Interviewer: What surface of the target does this antibody Fv cover?

Designer: A mostly helical patch, with a short adjoining loop, on the FZ domain of human secreted frizzled-related protein 3. Every structure and binding outcome here is computed, not measured.

Interviewer: The target sequence is: AACEPVRIPLCKSLPWNMTKMPNHLHHSTQANAILAIEQFEGLLGTHCSPDLLFFLCAMYAPICTIDFQHEPIKPCKSVCERARQGCEPILIKYRHSWPENLACEELPVYDRGVCISP

The starting Fv is: VH: EVQLVQSGAEVKKPGESLKISCKGSGYTFTDYNIGWVRQMPGKGLEWMGDIYPEKGLKTYSEKFKVQVTISADKSISTAYLQWSSLKASDTAMYYCARIELSSDDIVRAYFYYWGQGTLVTVSS VL: DIVMTQTPLSLSVTPGQPASISCRSSQSLLARNGINYLHWYLQKPGQSPQLLIYKASTRASGVPDRFSGSGSGTDFTLKISRVEAEDVGVYYCSQMNANSATFGQGTKVEIK

A model of the two together, with the target as the first chain:
């Protein structure tokens, strides 16, 4: 698929403006990604981590460039870990868990591969 | 019937410690968060913080973060609000309230059941 | 923190007449799911607060239908269609998320 403009309102402040589906959550359209990321609006409003917005946008609307056609770039593991460290306690307190499809374990490490960080 | 029963009124002097309690009954205590709300004489309501008793996870208002300790003992279905050194400005009514989590959002809530209040008077 | 501003701060009402209380929030309480996370409490004289209205317009259990809530975004209204003696007290609007809860200053309703 071709790069398309980022349409997720939450992600308009990020430094990239082009994305490509499917994303890292396997949404085939940006419309579906928009619906899915909206569940985190409240969590973002708690300011539990300064890295949460970047992490979510990198997963739901990954950066698209003409130089990287096959696999969209993933956020670095450290970004996920900082977001999870700040926000997971709040999720648990409100009877939720860190989503499995946002797990940090399989994300690339900055020194060992290509990944994006703020 | 859901009830939150708070410990009795306290008259204290500045510098003394105090621990007031809120005992929940009529429900599974560990299923719900418990919040603490202050009301200074003639003033409005102020949220102080809350606790998830099952995990001991707490959130404090920035105003109260270093002034009080919130805790719970789930074995006796009781939440606590505690001062290590009271000030005259701590004179107020203190309410506990059971927090209802909104099922339609992951972080939204409101206070549903309230305790009867504990009046704390701090004077020299 | 989200600042909640109530007007008026005091209200004297003839029994049987309507009353209206405004609440403005410094940030929108309307979530993308279409729900407004604004709540109303009543504290009758000498009593603990009690929940009246949650999510802007839903009455809590046991609350008479003369109480109604409306509004969206940053502007909300609580209405009492016919004020009764038992409605005397201080009314607070409020919001709560996992990070903080805030209350309006309160509106004292009295019978004149």
């Amino acid at each position: 698929a071709a790069c398309e403009p980022v349409r997720i309102p939450l992600c308009k402040s990020l430094p990239w403006n082009m994305t490509k589906m499917p994303n890292h959550l396997h949404h085939s359209t940006q419309a579906n990604a928009i619906l899915a990321i909206e569940q985190f609006e409240g969590l973002l409003g708690t300011h539990c981590s300064p890295d949460l917005l970047f992490f979510l946008c990198a997963m739901y609307a990954p950066i698209c460039t003409i130089d990287f056609q096959h696999e969209p770039i993933k956020p670095c593991k450290s970004v996920c870990e900082r977001a999870r460290q700040g926000c997971e306690p709040i999720l648990i307190k409100y009877r939720h868990s860190w989503p499995e499809n946002l797990a940090c374990e399989e994300l690339p490490v900055y020194d060992r591969g290509v990944c994006i960080s703020p | 019937e859901v009830q939150l029963v708070q410990s009795g009124a306290e008259v204290k002097k500045p510098g003394e410690s105090l621990k007031i309690s809120c005992k929940g009954s009529g429900y599974t205590f560990t299923d719900y968060n418990i919040g603490w709300v202050r009301q200074m004489p003639g003033k409005g309501l102020e949220w102080m913080g809350d606790i998830y008793p099952e995990k001991g996870l707490k959130t404090y208002s920035e105003k109260f973060k270093v002034q009080v300790t919130i805790s719970a003992d789930k074995s006796i279905s009781t939440a606590y609000l505690q001062w290590s050194s009271l000030k005259a400005s701590d004179t107020a009514m203190y309410y506990c309230a059971r927090i209802e989590l909104s099922s339609d959002d992951i972080v939204r809530a409101y206070f549903y059941y309230w305790g009867q209040g504990t009046l704390v008077t701090v004077s020299s | 923190d989200i600042v909640m501003t109530q007007t008026p701060l005091s209200l004297s009402v003839t029994p049987g007449q309507p009353a209206s209380i405004s609440c403005r929030s410094s940030q929108s309480l309307l979530a993308r799911n279409g729900i407004n996370y604004l709540h109303w409490y009543l504290q009758k004289p000498g009593q603990s607060p009690q929940l009246l209205i949650y999510k802007a317009s839903t009455r809590a259990s046991g609350v008479p239908d003369r109480f109604s809530g409306s509004g969206s975004g940053t502007d909300f209204t609580l209405k009492i269609s016919r004020v009764e003696a038992e409605d005397v007290g201080v009314y607070y609007c409020s919001q709560m998320n996992a990070n903080s809860a805030t209350f309006g200053q309160g509106t004292k309703v009295e019978i004149k």

With each chain numbered sequentially, not by an antibody scheme, how do they meet?

Designer: Binder residues carry VH or VL, and bare ones are the target's. CDR-H1 and CDR-H2 gather around K93 and R95, while CDR-H3 reaches from G42 across to H96. CDR-L1 lies against E38 and E41, and CDR-L3 against T46, I90 and Y94. Each variant is compared with its parent, the best design so far.

Interviewer: Does VL N97I favour binding or disfavour it?

Designer: It is predicted to disfavour it slightly, so the parent stays. This CDR-L3 asparagine only grazes G45, T46 and Y94. Isoleucine rests against G42 and T46, and VL N99 gains a hydrogen bond to the T46 backbone, but VH V107 loses touch with T46. The mutation may simply trade one contact for another.

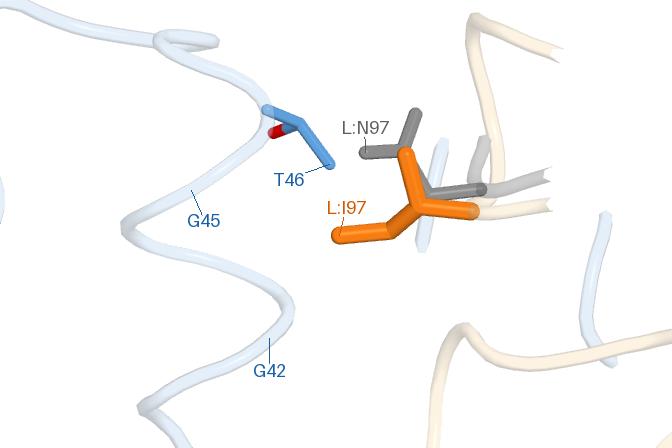
VL N97I near target G42, G45 and T46, with the old side chain gray, the new one orange and target residues blue. Dashes in these pictures mark polar contacts in a single prediction; a bond that most other predictions lack is treated as absent in the text.

Interviewer: What is the expected affinity change for VL A98V?

Designer: A large decrease, and the mutation is dropped. This CDR-L3 alanine nestles against I90 and Y94. With valine, no reliable bound arrangement emerges, so there are no new contacts to compare. My inference is that a branched side chain needs more room than the site offers.

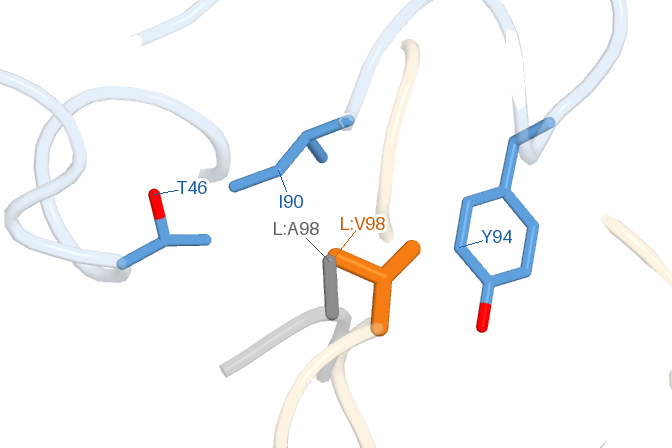
VL A98V with target T46, I90 and Y94.

Interviewer: How should VH R108H with VL A98N/N99K compare with the parent?

Designer: Binding is likely much impaired, so none is kept. In CDR-H3, histidine loses the arginine's faint contact with Y94. VL N98 touches T46 and Y94 instead of I90 and Y94, and VL K99 lets go of T46. VH V107 also leaves L43 and T46, and VH A109 leaves Y94. Both loops seem to loosen, but the blame cannot be divided among the mutations.

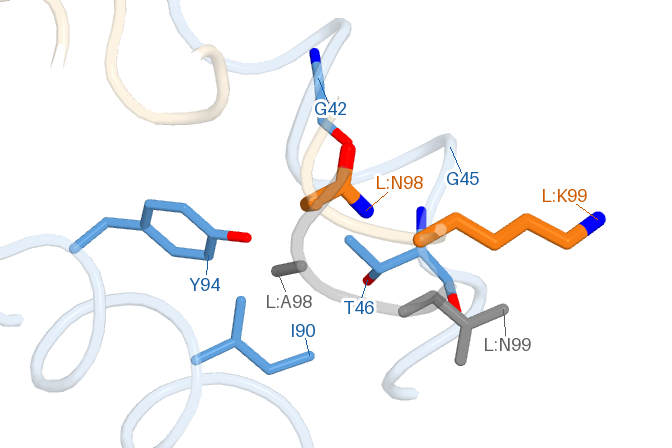
VL A98N/N99K with target G42, G45, T46, I90 and Y94.

Interviewer: Is VH K58T a help, a hindrance or neither?

Designer: A slight predicted help, and this variant becomes the parent. Lysine and threonine alike only brush K93 from CDR-H2, so the contacts don't explain it. Removing a positive charge near the target's lysine may ease repulsion.

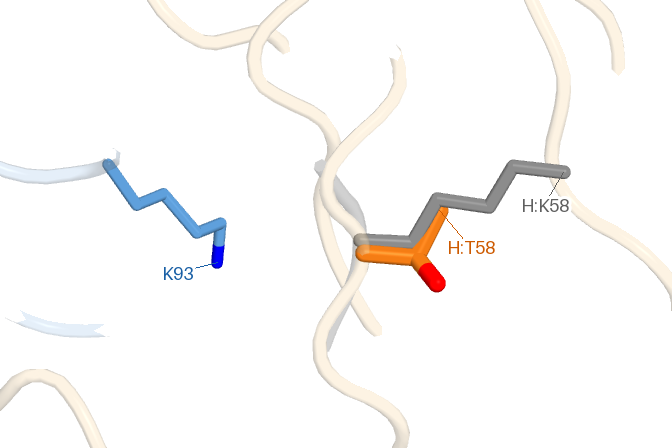
VH K58T beside target K93.

Interviewer: Is VH Y52N/S102D/I106L likely to make the binder stickier?

Designer: Yes, likely stickier, and all three carry forward. In CDR-H2, the tyrosine lies across I92, K93 and R95, whereas the smaller asparagine touches K93 and hydrogen-bonds to its backbone. R95 gains a salt bridge with VH E54 and hydrogen bonds to the backbones of VH T30 and VH Y32, perhaps because the ring is out of the way.

In CDR-H3, VH position 102 makes no lasting contact before or after. VH L106 keeps the isoleucine's contact and backbone hydrogen bond with H96, reaches Q39, F40 and L91, and forms a backbone-to-backbone hydrogen bond with Q39. Leucine branches farther from the main chain, which may suit that largely nonpolar patch. VH V107 gives up T46 and VH A109 gives up Y94. The credit belongs to the set, since no mutation is isolated.

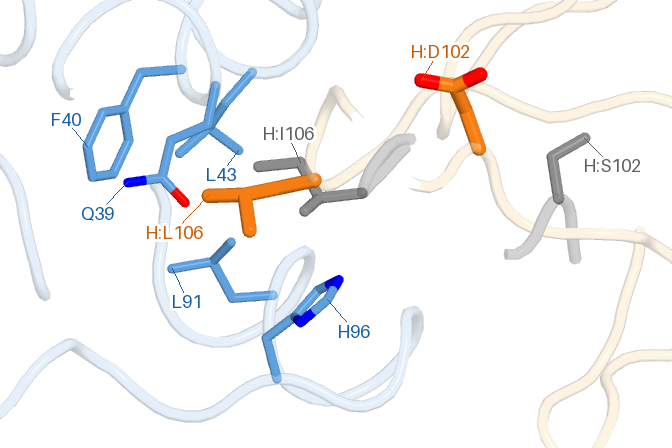
VH S102D/I106L with target Q39, F40, L43, L91 and H96.

Interviewer: Is the binder worse than its parent after VH D105Y?

Designer: Yes, it is predicted to bind far worse, so aspartate stays. From CDR-H3, the aspartate hydrogen-bonds to the G42 backbone. Tyrosine instead leans on and hydrogen-bonds to E41, which also gains a salt bridge with VL R32. But VH L106 loses Q39, backbone bond included, and L91. The bulky ring plausibly pulls its neighbour out of place.

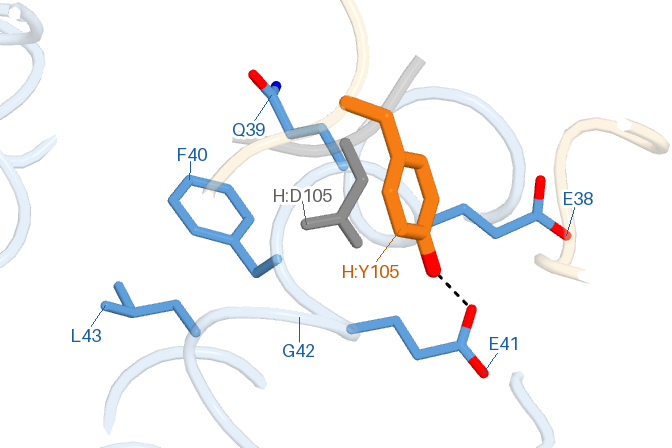
VH D105Y along target residues E38 to L43.

Interviewer: Does VL A31V work for binding or against it?

Designer: Slightly against it, by prediction, and it is not kept. The CDR-L1 alanine just skims E41, while valine contacts both E38 and E41. VL N33 swaps its packing against E38 for a hydrogen bond, VL R32 loses its backbone bond to E41, and VH K55 leaves I92. Extra nonpolar bulk may offer little beside acidic side chains.

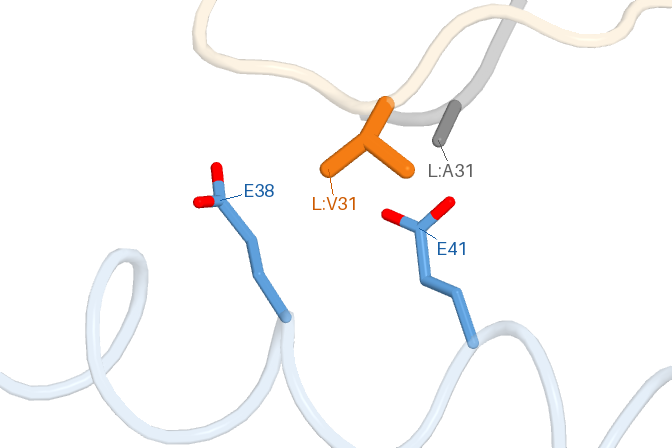
VL A31V with target E38 and E41.

Interviewer: What affinity change do you expect from VL N97D/A98V/N99D?

Designer: A large predicted decrease, so the parent stands. In that parent, VL N97 and VL N99 hydrogen-bond to the backbones of G42 and T46 respectively, and the VL A98 backbone bonds to Y94. Afterwards, VL D97 bonds to Y94 through its backbone, VL V98 presses against T46, I90 and Y94, and VL D99 disengages. Despite some gains elsewhere, VH Y32 and VH N52 lose their bonds to R95 and K93. Unlike asparagine, a charged aspartate side chain cannot donate a hydrogen bond, which may matter. However, the valine is already damaging alone in the starting design, so the aspartates' share is uncertain.

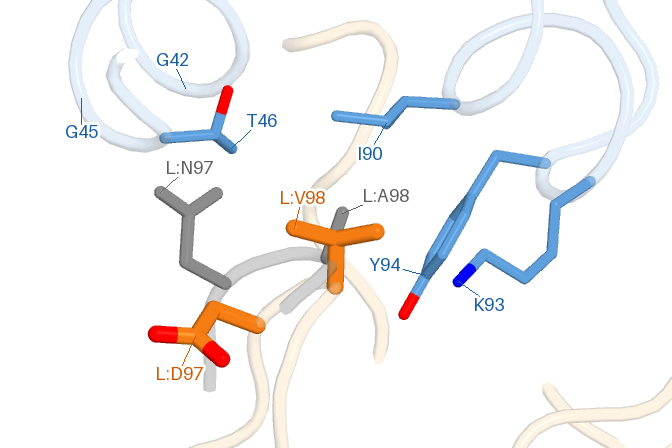
VL N97D/A98V with target G42, G45, T46, I90, K93 and Y94.

Interviewer: Give me the expected outcome of VL M96D relative to the parent.

Designer: Likely severely impaired, so methionine remains. It only grazes Y94 from CDR-L3, and aspartate makes no stable contact. VL R32 gains a salt bridge with E41, but VL N97 comes away from G42 and VH E54 loses its bridge to R95. I infer that methionine supports the loop's shape in a way a short, charged residue cannot.

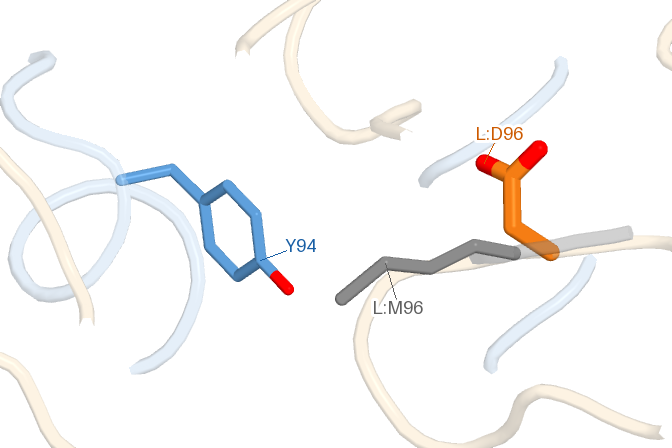
VL M96D beside target Y94.

Interviewer: What is your verdict on VH R108S: help, hindrance or neither?

Designer: A major predicted hindrance, and it is discarded. The arginine lies against G42, and with serine the complex cannot be placed with any certainty. A long side chain may be needed to reach the helix or brace CDR-H3, but that is conjecture.

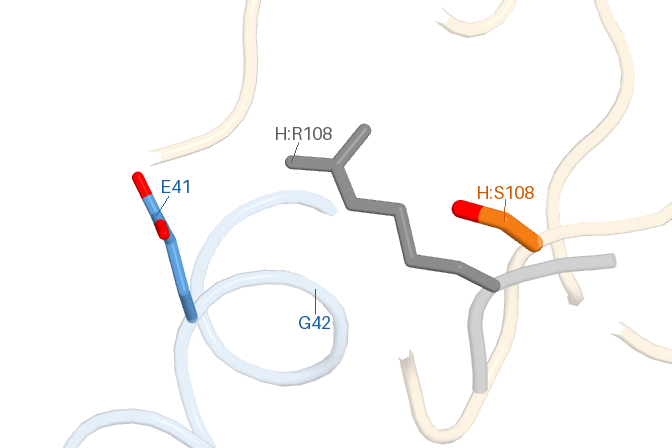
VH R108S with target E41 and G42.

Interviewer: Would VL A31G make the binder stickier?

Designer: No, likely unchanged, and the parent stays. Either residue makes only glancing contact with E41. VL R32 gains a salt bridge to E41 while VH K55 leaves I92. The alanine's methyl group seems to contribute little.

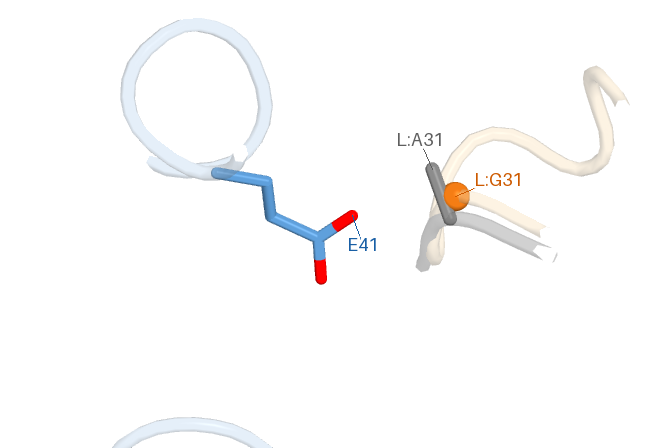
VL A31G beside target E41.

Interviewer: Does VL A98M leave a worse binder than the parent?

Designer: Yes, far worse as modelled, so alanine is retained. Methionine spreads over T46, I90, K93 and Y94 but lacks the alanine's backbone bond to Y94. Although VL R32 bridges to E41, the VH E54 bridge to R95 goes, as do the VH R108 contact and VL N97 bond with G42. As with valine, the likely trouble is size: the larger residue touches more while apparently wedging other contacts apart.

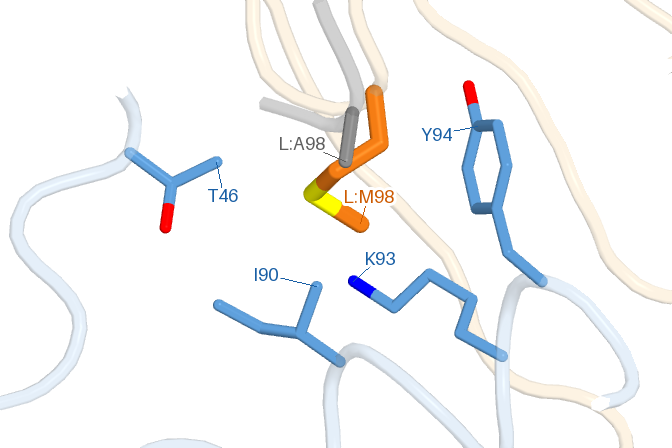
VL A98M with target T46, I90, K93 and Y94.

Interviewer: Is binding favoured or disfavoured by VL R32S?

Designer: Slightly favoured in the prediction, and this becomes the parent. The CDR-L1 arginine stretches over P9, L10 and E41, with its backbone bonded to E41. Serine gives up that packing, keeps the backbone bond and adds a side-chain hydrogen bond to E41. A short hydroxyl side chain may cost less to hold still than a long, flexible arginine.

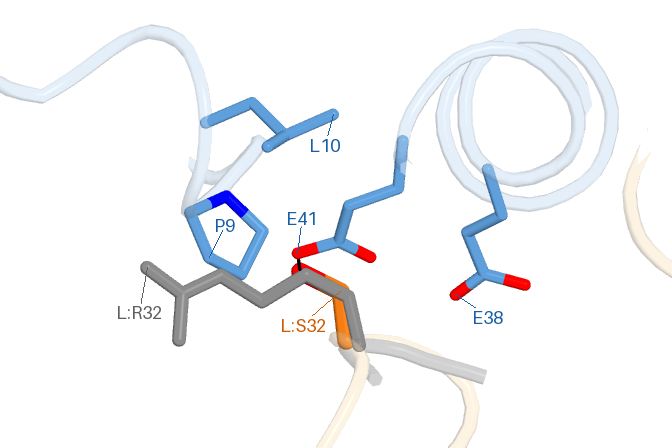
VL R32S with target P9, L10, E38 and E41.

Interviewer: With that serine next door, what affinity change is expected for VL A31G?

Designer: None to speak of is predicted, so alanine stays. Contact with E41 remains marginal either way, and VH V107 picks up Y94 without evident benefit.

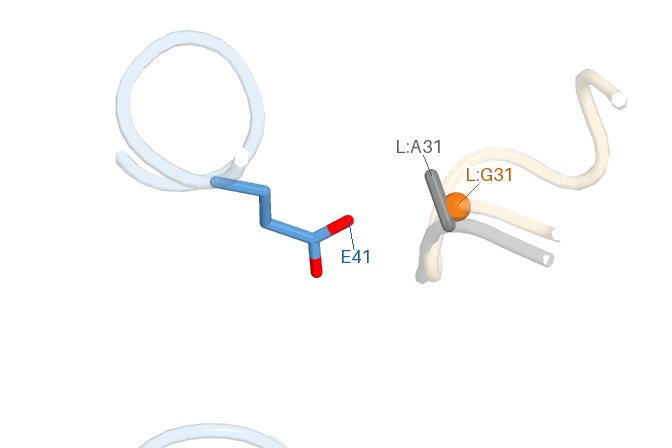
VL A31G near target E41.

Interviewer: Where should VH Y32R stand relative to the parent?

Designer: Likely comparable, and it is not adopted. This CDR-H1 position hydrogen-bonds to R95 through its backbone with either residue, which probably explains the tolerance. VH V107 again gains contact with Y94.

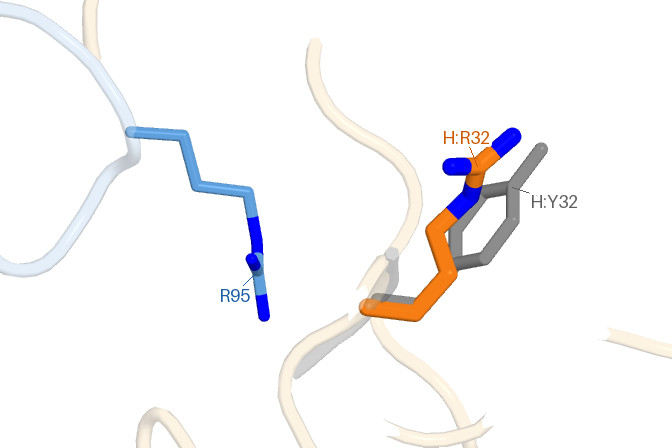
VH Y32R beside target R95.

Interviewer: Which design is best overall?

Designer: The one carrying VH Y52N/K58T/S102D/I106L and VL R32S. It is predicted to bind far better than the start, with a confidently modelled interface. Its sequence is: VH: EVQLVQSGAEVKKPGESLKISCKGSGYTFTDYNIGWVRQMPGKGLEWMGDINPEKGLTTYSEKFKVQVTISADKSISTAYLQWSSLKASDTAMYYCARIELDSDDLVRAYFYYWGQGTLVTVSS VL: DIVMTQTPLSLSVTPGQPASISCRSSQSLLASNGINYLHWYLQKPGQSPQLLIYKASTRASGVPDRFSGSGSGTDFTLKISRVEAEDVGVYYCSQMNANSATFGQGTKVEIK

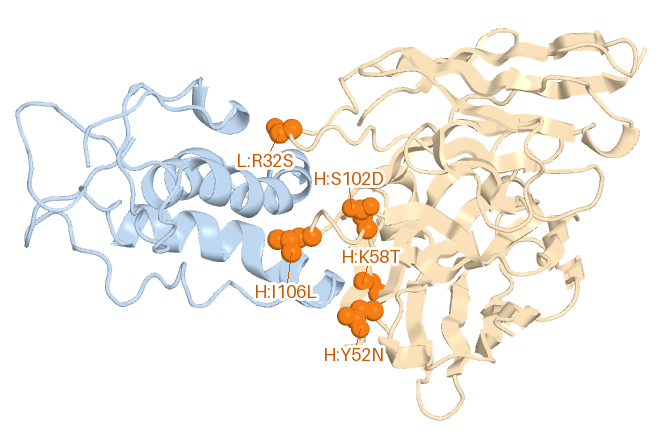
The whole final complex, with the target pale blue, the binder pale orange and side chains that differ from the start as orange spheres.

Interviewer: What does this target want from a binder?

Designer: The predictions favour polar partners around K93 and R95: acids at VH D50 and VH E54, small hydrogen-bonding side chains at VH N33, VH N52 and VH T59, and the CDR-H1 backbone. Nonpolar contact comes from VH L101 against Y94 and R95, VH L106 against F40 and L91, and VH V107 against G42 and L43, though VH N52 and VH L106 are supported only as part of a set. The backbone at G42 and T46 is held by VH D105 and by asparagines at VL 97 and 99. Serine at VL 32, facing E41, and threonine at VH 58 each bring a slight predicted edge.

The predictions also favour keeping VL A98 small against Y94. They argue against tyrosine at VH 105, serine in place of VH R108 and aspartate in place of VL M96. Above all, they discourage bulk that gains local contact at the expense of hydrogen bonds elsewhere in the interface.